# Binding a strand edge of S-adenosylmethionine decarboxylase

An exposed β-strand offers backbone hydrogen bonds, but water satisfies those too. A binder must align its own backbone with that edge while fitting side chains to the mixed polar and nonpolar surface around it. This was the problem posed by S-adenosylmethionine decarboxylase, an enzyme of polyamine synthesis.

Target sequence: MPVIRSHHLSAILTVSPRFVSWQEVDFLALLKEAVSAAQLTAVGEVAHTFQPQGISVALLLAESHVALHFWPDLQKVAIDIHVCDYQQENQHKAEHLAELLTAKLTDPNLRAVKATDPAPVWHYLSASG

Starting minibinder, 63 residues: RVKFSKDSRLIAFFDGKRLEARVADATVEQPEGSDFAIVRFSVTDDGERYDQVAELFASNVYQ

Folding the sequences together gives this model.
Amino acid sequence: MPVIRSHHLSAILTVSPRFVSWQEVDFLALLKEAVSAAQLTAVGEVAHTFQPQGISVALLLAESHVALHFWPDLQKVAIDIHVCDYQQENQHKAEHLAELLTAKLTDPNLRAVKATDPAPVWHYLSASG
Amino acid sequence: RVKFSKDSRLIAFFDGKRLEARVADATVEQPEGSDFAIVRFSVTDDGERYDQVAELFASNVYQ
């Protein structure tokens, strides 16, 4: 019986103030760029802007997905990545996507500059089924 | 949202390094009235100690 493994990564990132005026199209473009750089393939997208605030965007990937939720008043994003190992092992692509999104969304001058400084942290879980 | 479990890992990307710890080995606190948990963990990599702190959704923090 085939076993399909999936990799789930999620994080809450404090983002640069420059994103406060960003709209759906801007976050979709950022996700598409990161997904492409991680050698994943986007096949669909959705987006919604909430009142009084908040933006949600998601990309459907080949047997995978990534979603981003932005709260401008908190200057935070929540990100969920789900990548399956269908036909090949894809954990490295999921982690690469997480690394790229961290770099694109957080201020590099405010991230860790020495071993004791905190860095953005992702929650990871793999599953079979 | 992905719920915490005892098999969960915490991954930080720092200066070209990938630091990983088990959630079971981390300290997890949820401030009163917050939807976020504060998660702390330590990793030794190549003789260097890294102490990390993050916020994660706490809707299913197992603490």

All structures and outcomes were computed, and none was confirmed by experiment. Each mutant was compared with the working design, initially the starting binder, and replaced it only if predicted to be better. Residues belong to the binder unless marked as the target's.

## The polar contacts at target K76 and H123

In silico, the E55→A mutant's affinity was on par with the working design's. E55, on binder strand 5, had formed a salt bridge with target K76, whereas alanine only grazed target I12. New hydrogen bonds from N60 to target S10 and H123 may have offset the loss.

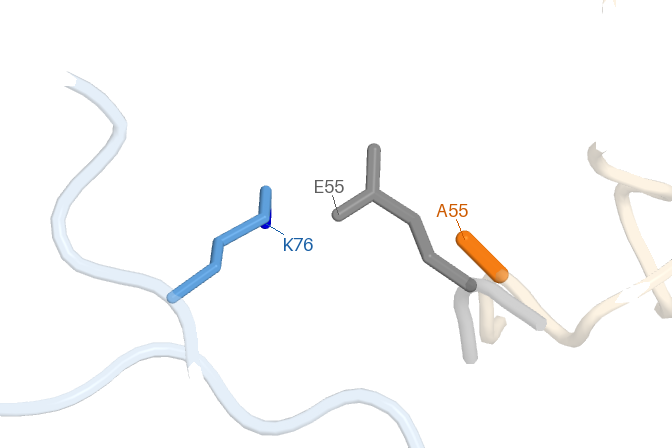
E55→A beside target K76, with the old side chain gray, the new one orange and target residues blue. Only one of the repeated predictions is pictured each time, with dashes for its possible hydrogen bonds; the text counts only contacts that most of the models share.

Carrying S8→F, the binder was predicted to interact far more weakly. S8, in the loop before strand 1, had hydrogen-bonded to target H123 and rested against it. The mutant could not be placed reliably, perhaps because the ring needed more room than the loop allowed.

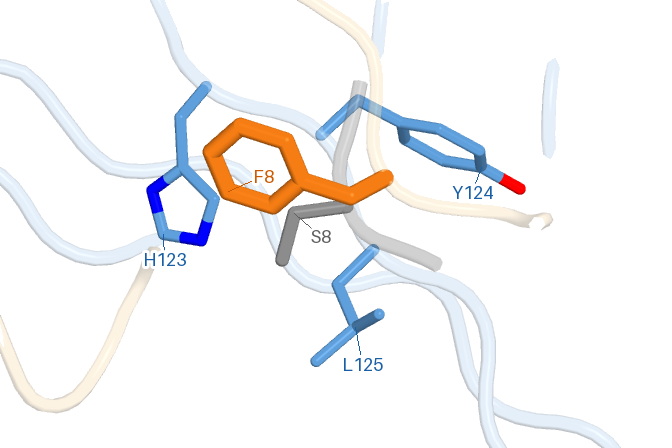
S8→F near target H123, Y124 and L125.

Grafting S8→A and E48→W onto the working design left its modelled grip about the same. Alanine still lay against target H123, and W48 on strand 5 found no lasting partner. The serine's hydrogen bond therefore seemed dispensable, at least in this pairing.

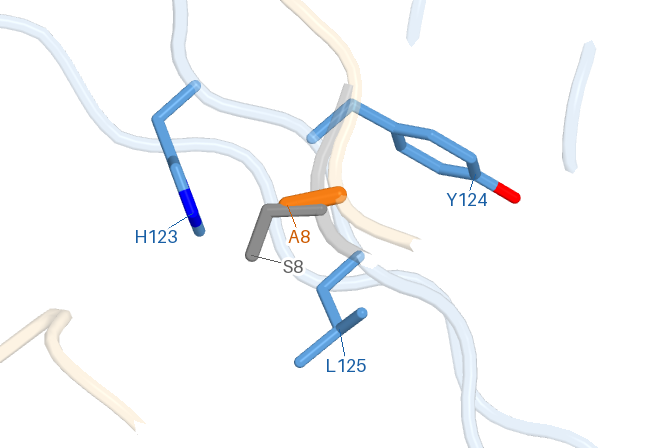
S8→A near target H123, Y124 and L125.

The S8→M mutant's computed affinity declined. Methionine touched target H123 and L125 without the hydrogen bond, while F4, R18 and Y50 lost packing elsewhere. Accommodating the longer side chain may have shifted the binder.

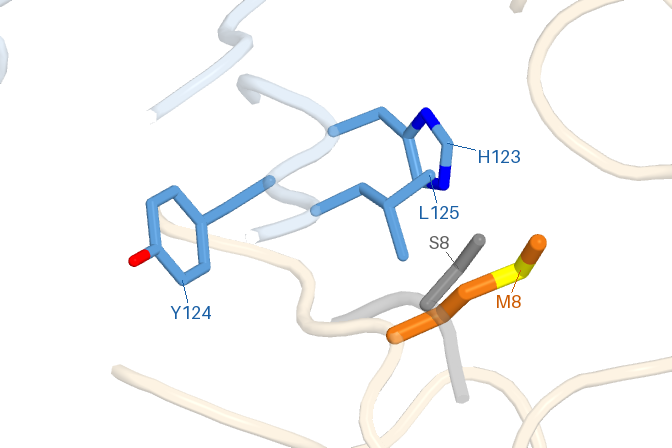
S8→M near target H123, Y124 and L125.

## Strand 1 and the target helix

With I11→D and F13→K, the predicted interaction was far weaker. I11 had paired its backbone with target W122 and leaned on target Y124, while F13 had covered target W122 and the target helix at E95, A98 and E99. No dependable pose emerged. Burying charges was probably costly despite the nearby glutamates, though neither mutation was isolated.

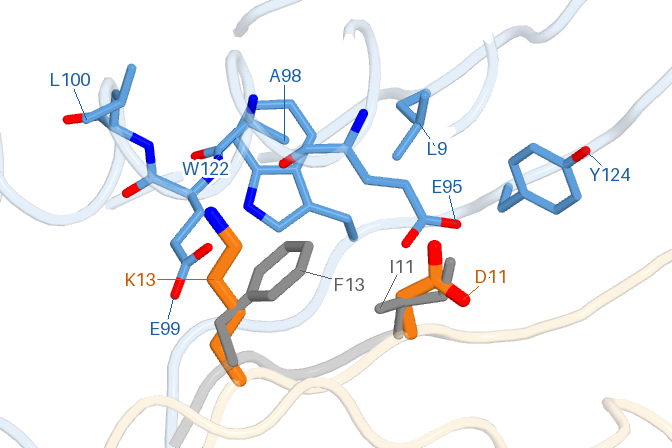
I11→D and F13→K laid onto the earlier pose, near target E95, A98, E99, W122 and Y124.

Introducing F14→I left the expected grip essentially unchanged. The ring had rested on target A112, K114 and A115, whereas isoleucine merely brushed target L110 and R111. That patch may have mattered little, or a new backbone hydrogen bond between V53 and target A119 may have compensated.

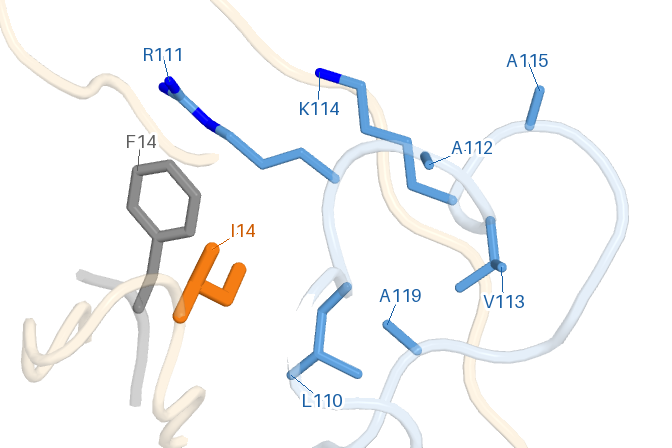
F14→I near target L110, R111, A112, K114 and A115.

For F13→N with F41→V, computed affinity fell. The mutations removed aromatic rings from the target helix and target V121, respectively. Lost nonpolar coverage was a plausible cause, but the pose was uncertain and the two effects could not be separated.

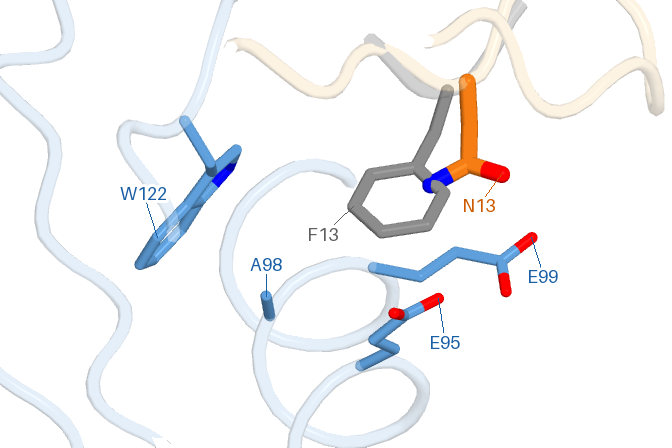
F13→N near target E95, A98, E99 and W122.

## The binder loop and the face of the target sheet

Carrying S5→P, the binder formed a stronger predicted interaction, and this mutant became the working design. Serine had scarcely reached target L125, but proline settled against it. L10 also gained packing on target H123, and N60 a hydrogen bond to target S10. Proline may have supplied nonpolar surface while stiffening the loop.

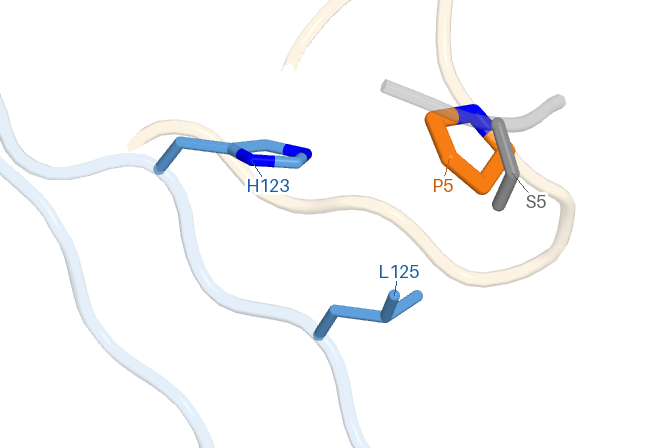
S5→P near target H123 and L125.

Adding A12→L and F57→P improved the modelled grip, and both were kept. On strand 1, leucine reached target V113 and P120, where alanine had only skimmed the surface. On strand 5, proline retained the contact with target I12 but gave up target W71 and A78, while F36 gained target L74. Either mutation could have driven the improvement.

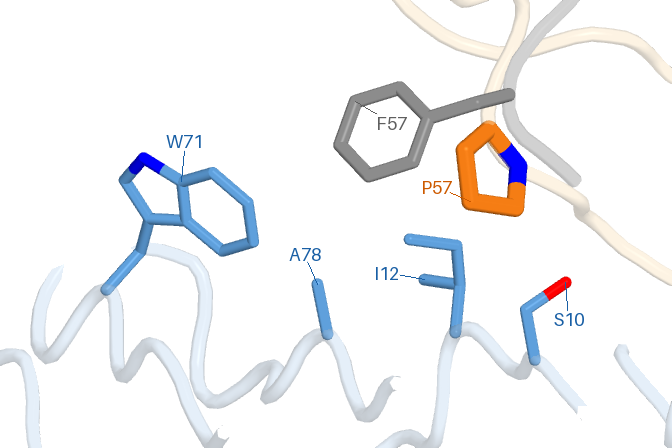
F57→P near target S10, I12, W71 and A78.

In silico, the affinity of the S8→D, L12→A mutant dropped sharply. Aspartate preserved the serine's contacts, including the hydrogen bond to target H123, but P5 came away from target L125. Alanine surrendered the packing on target V113 and P120. The lost leucine, the added charge or both could have been responsible.

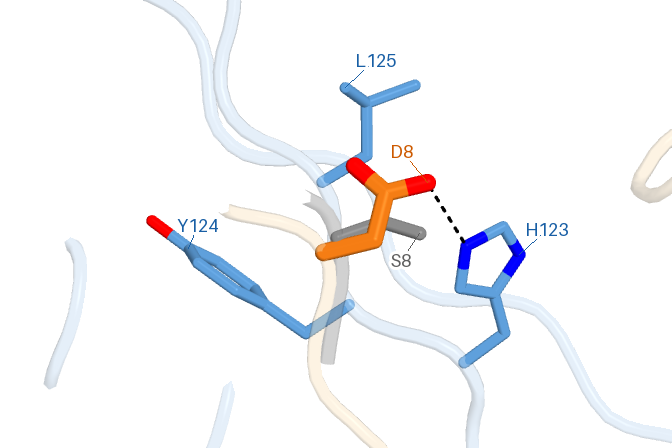
S8→D near target H123, Y124 and L125.

## The paired strand and its flanks

With F13→V, the predicted interaction roughly matched the working design's. Valine kept target E99 and W122, exchanged target E95 and A98 for T102, and made a backbone hydrogen bond with target P120. R9 also formed a salt bridge to target E95. A compact, strand-favoring hydrophobe could apparently stand in for the ring.

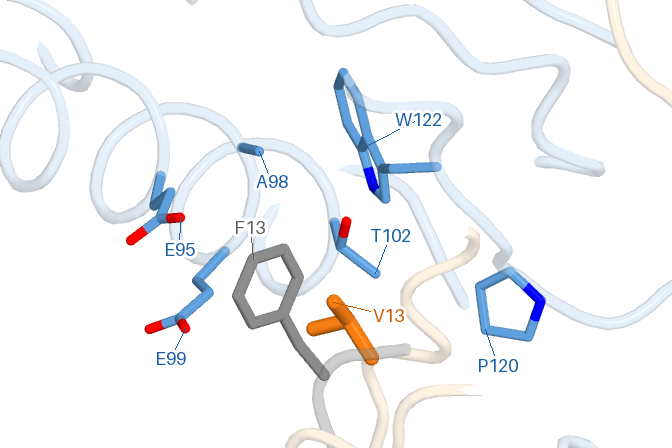
F13→V near target E95, A98, E99, T102, P120 and W122.

Grafting on Y62→T made little difference to the computed grip. This loop tyrosine had only glanced off target H8, and threonine made no persistent contact, suggesting a peripheral position.

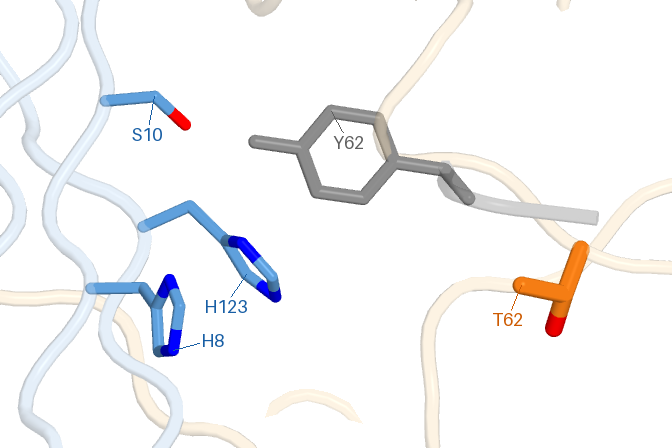
Y62→T near target H8, S10 and H123.

For S8→V with P57→Y, predicted affinity declined. Valine kept target L125 but lost both packing and hydrogen bonding with target H123. Tyrosine touched target I12, as proline had, while P5, F36 and E55 lost contacts. Extra bulk at either site may have disturbed the fit.

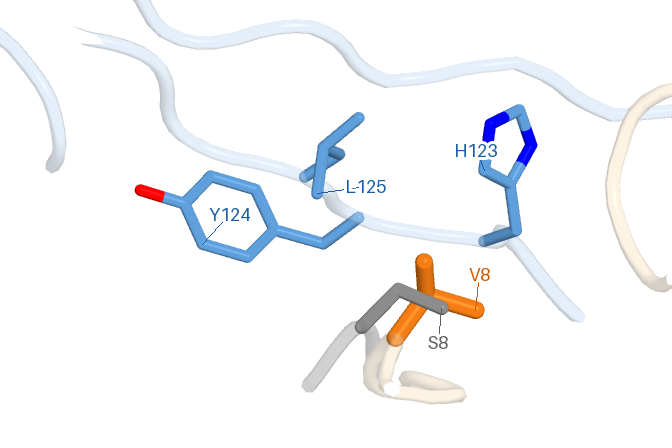
S8→V near target H123, Y124 and L125.

Carrying D7→N, the binder was expected to hold about as well as before. The loop aspartate had lightly touched target L125, and asparagine hydrogen-bonded to the backbone of target S126. At the rim, such a bond may merely have replaced one to water.

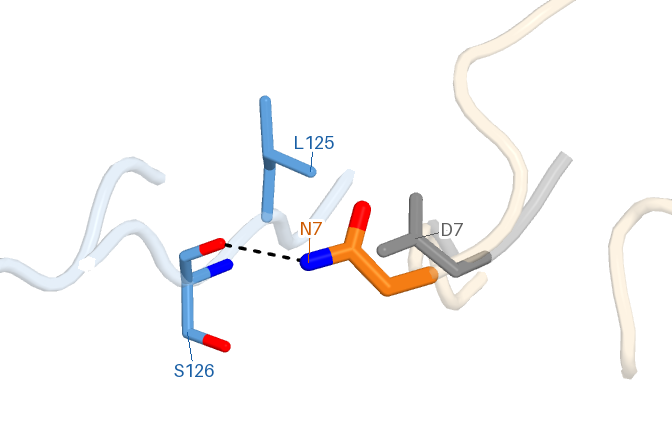
D7→N near target L125 and S126.

Introducing I11→L left the modelled grip much the same. Leucine preserved the backbone pairing with target W122 and the contact with target Y124, and also reached target E95. Either aliphatic shape appeared adequate.

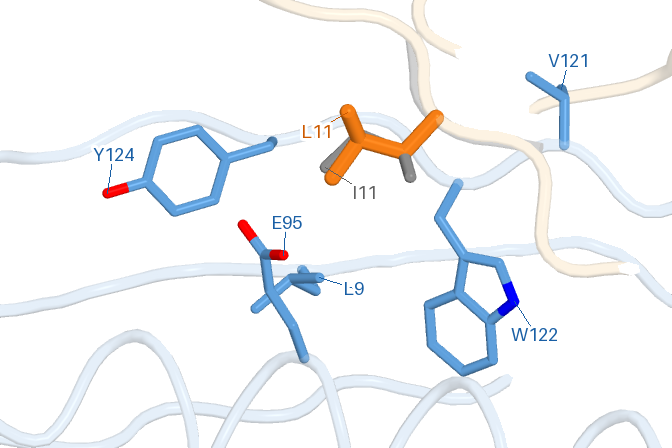
I11→L near target E95, W122 and Y124.

## Strands 1 and 5 and their adjoining loops

The computed affinity of the D15→G, N60→T mutant improved greatly, and both mutations entered the working design. Neither original loop residue had held a stable target contact, nor did glycine. Threonine lay against target H123, and P57 spread onto target S10 and A11. Threonine's methyl group may have helped seat this segment, or glycine may have eased a turn; neither was tested alone.

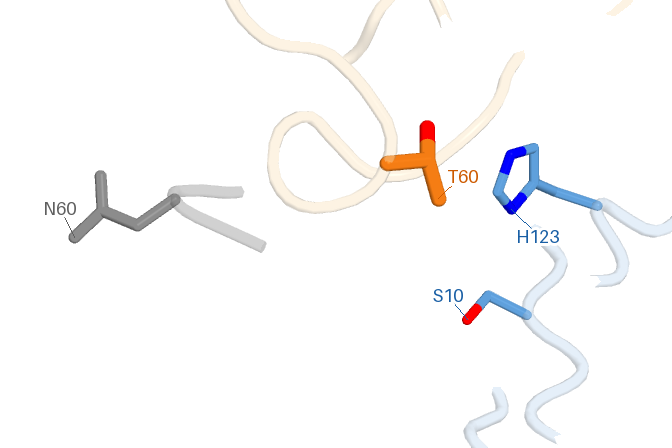
N60→T near target S10 and H123, with the old binder laid onto the new pose.

With P57→M, the predicted interaction was weaker. Proline had fitted against target S10, A11 and I12, of which methionine kept only I12, and F36 lost target K76. A compact, rigid residue seemed better suited to this face than a long, flexible one.

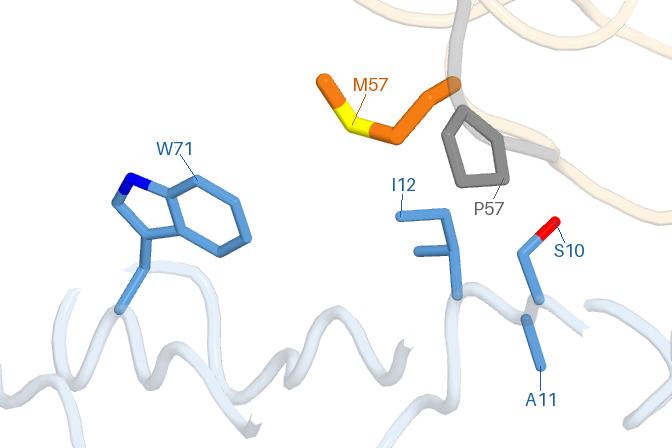
P57→M near target S10, A11, I12 and W71.

Grafting L10→V and F13→L onto the working design greatly loosened its predicted grip. L10 had rested on target H123 and F13 on the target helix, but the mutant gave no trustworthy pose to explain the loss. Tolerance of V13 cast some suspicion on shortening L10, although leucine might have fitted position 13 differently.

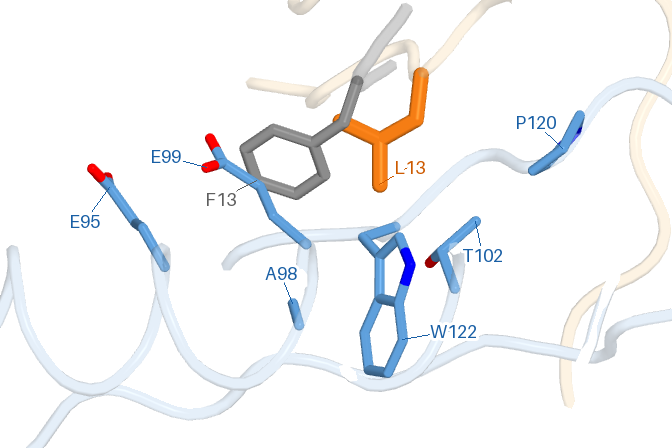
F13→L near target E95, A98, E99 and W122.

In silico, the Q52→N mutant's affinity was level with the working design's. The shorter amide on strand 5 still touched target A119, so the extra length seemed unnecessary.

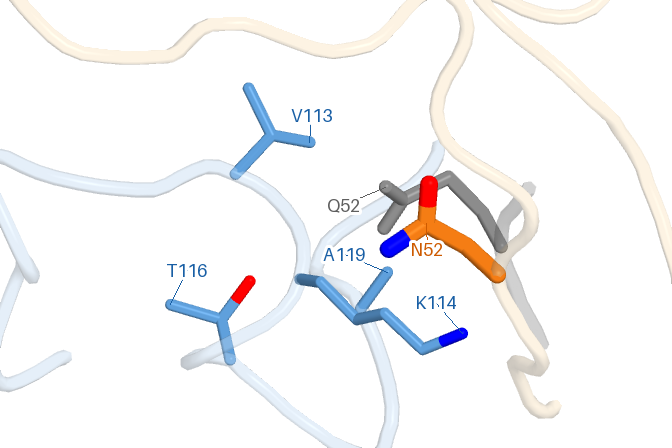
Q52→N near target V113, K114, T116 and A119.

## The whole interface

The best design overall carried S5→P, A12→L, D15→G, F57→P and N60→T. It ranked far above the start, with a confidently predicted interface.

Final sequence: RVKFPKDSRLILFFGGKRLEARVADATVEQPEGSDFAIVRFSVTDDGERYDQVAELPASTVYQ

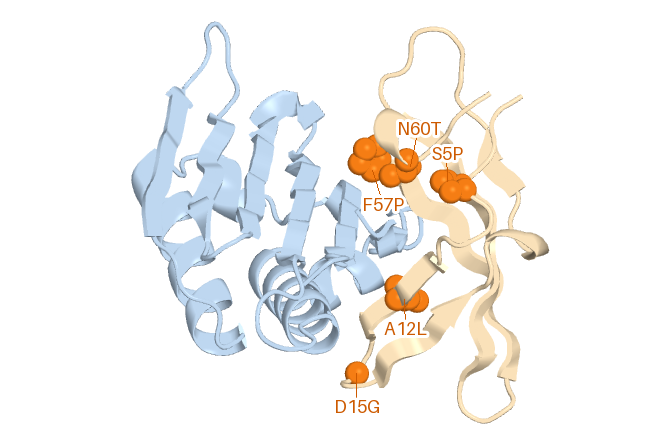
The final complex, with the target pale blue, the binder pale orange and side chains that differ from the start as orange spheres.

The predictions favored a binder that paired its backbone with the target's edge, R9 with target Y124 and I11 with target W122, and surrounded that pairing with nonpolar contacts. Isoleucine or leucine served at position 11, and phenylalanine or valine at 13. L10 covered target H123, F41 met target V121, and F36, never varied, spanned target I12, W71, L74 and K76.

Around this core, they favored a small, neutral serine or alanine at 8, proline at 5 against target L125, and proline at 57 against the target sheet. Leucine at 12, glycine at 15 and threonine at 60 were supported only by paired mutations. The substitutions tried at 7, 14, 48, 52, 55 and 62 made little difference.

The predictions disfavored bulky side chains at 8 and 57. With the caution that these changes came in pairs, they also disfavored charges at 11 and 13, aspartate at 8 with alanine at 12, asparagine at 13 with valine at 41, and valine at 10 with leucine at 13.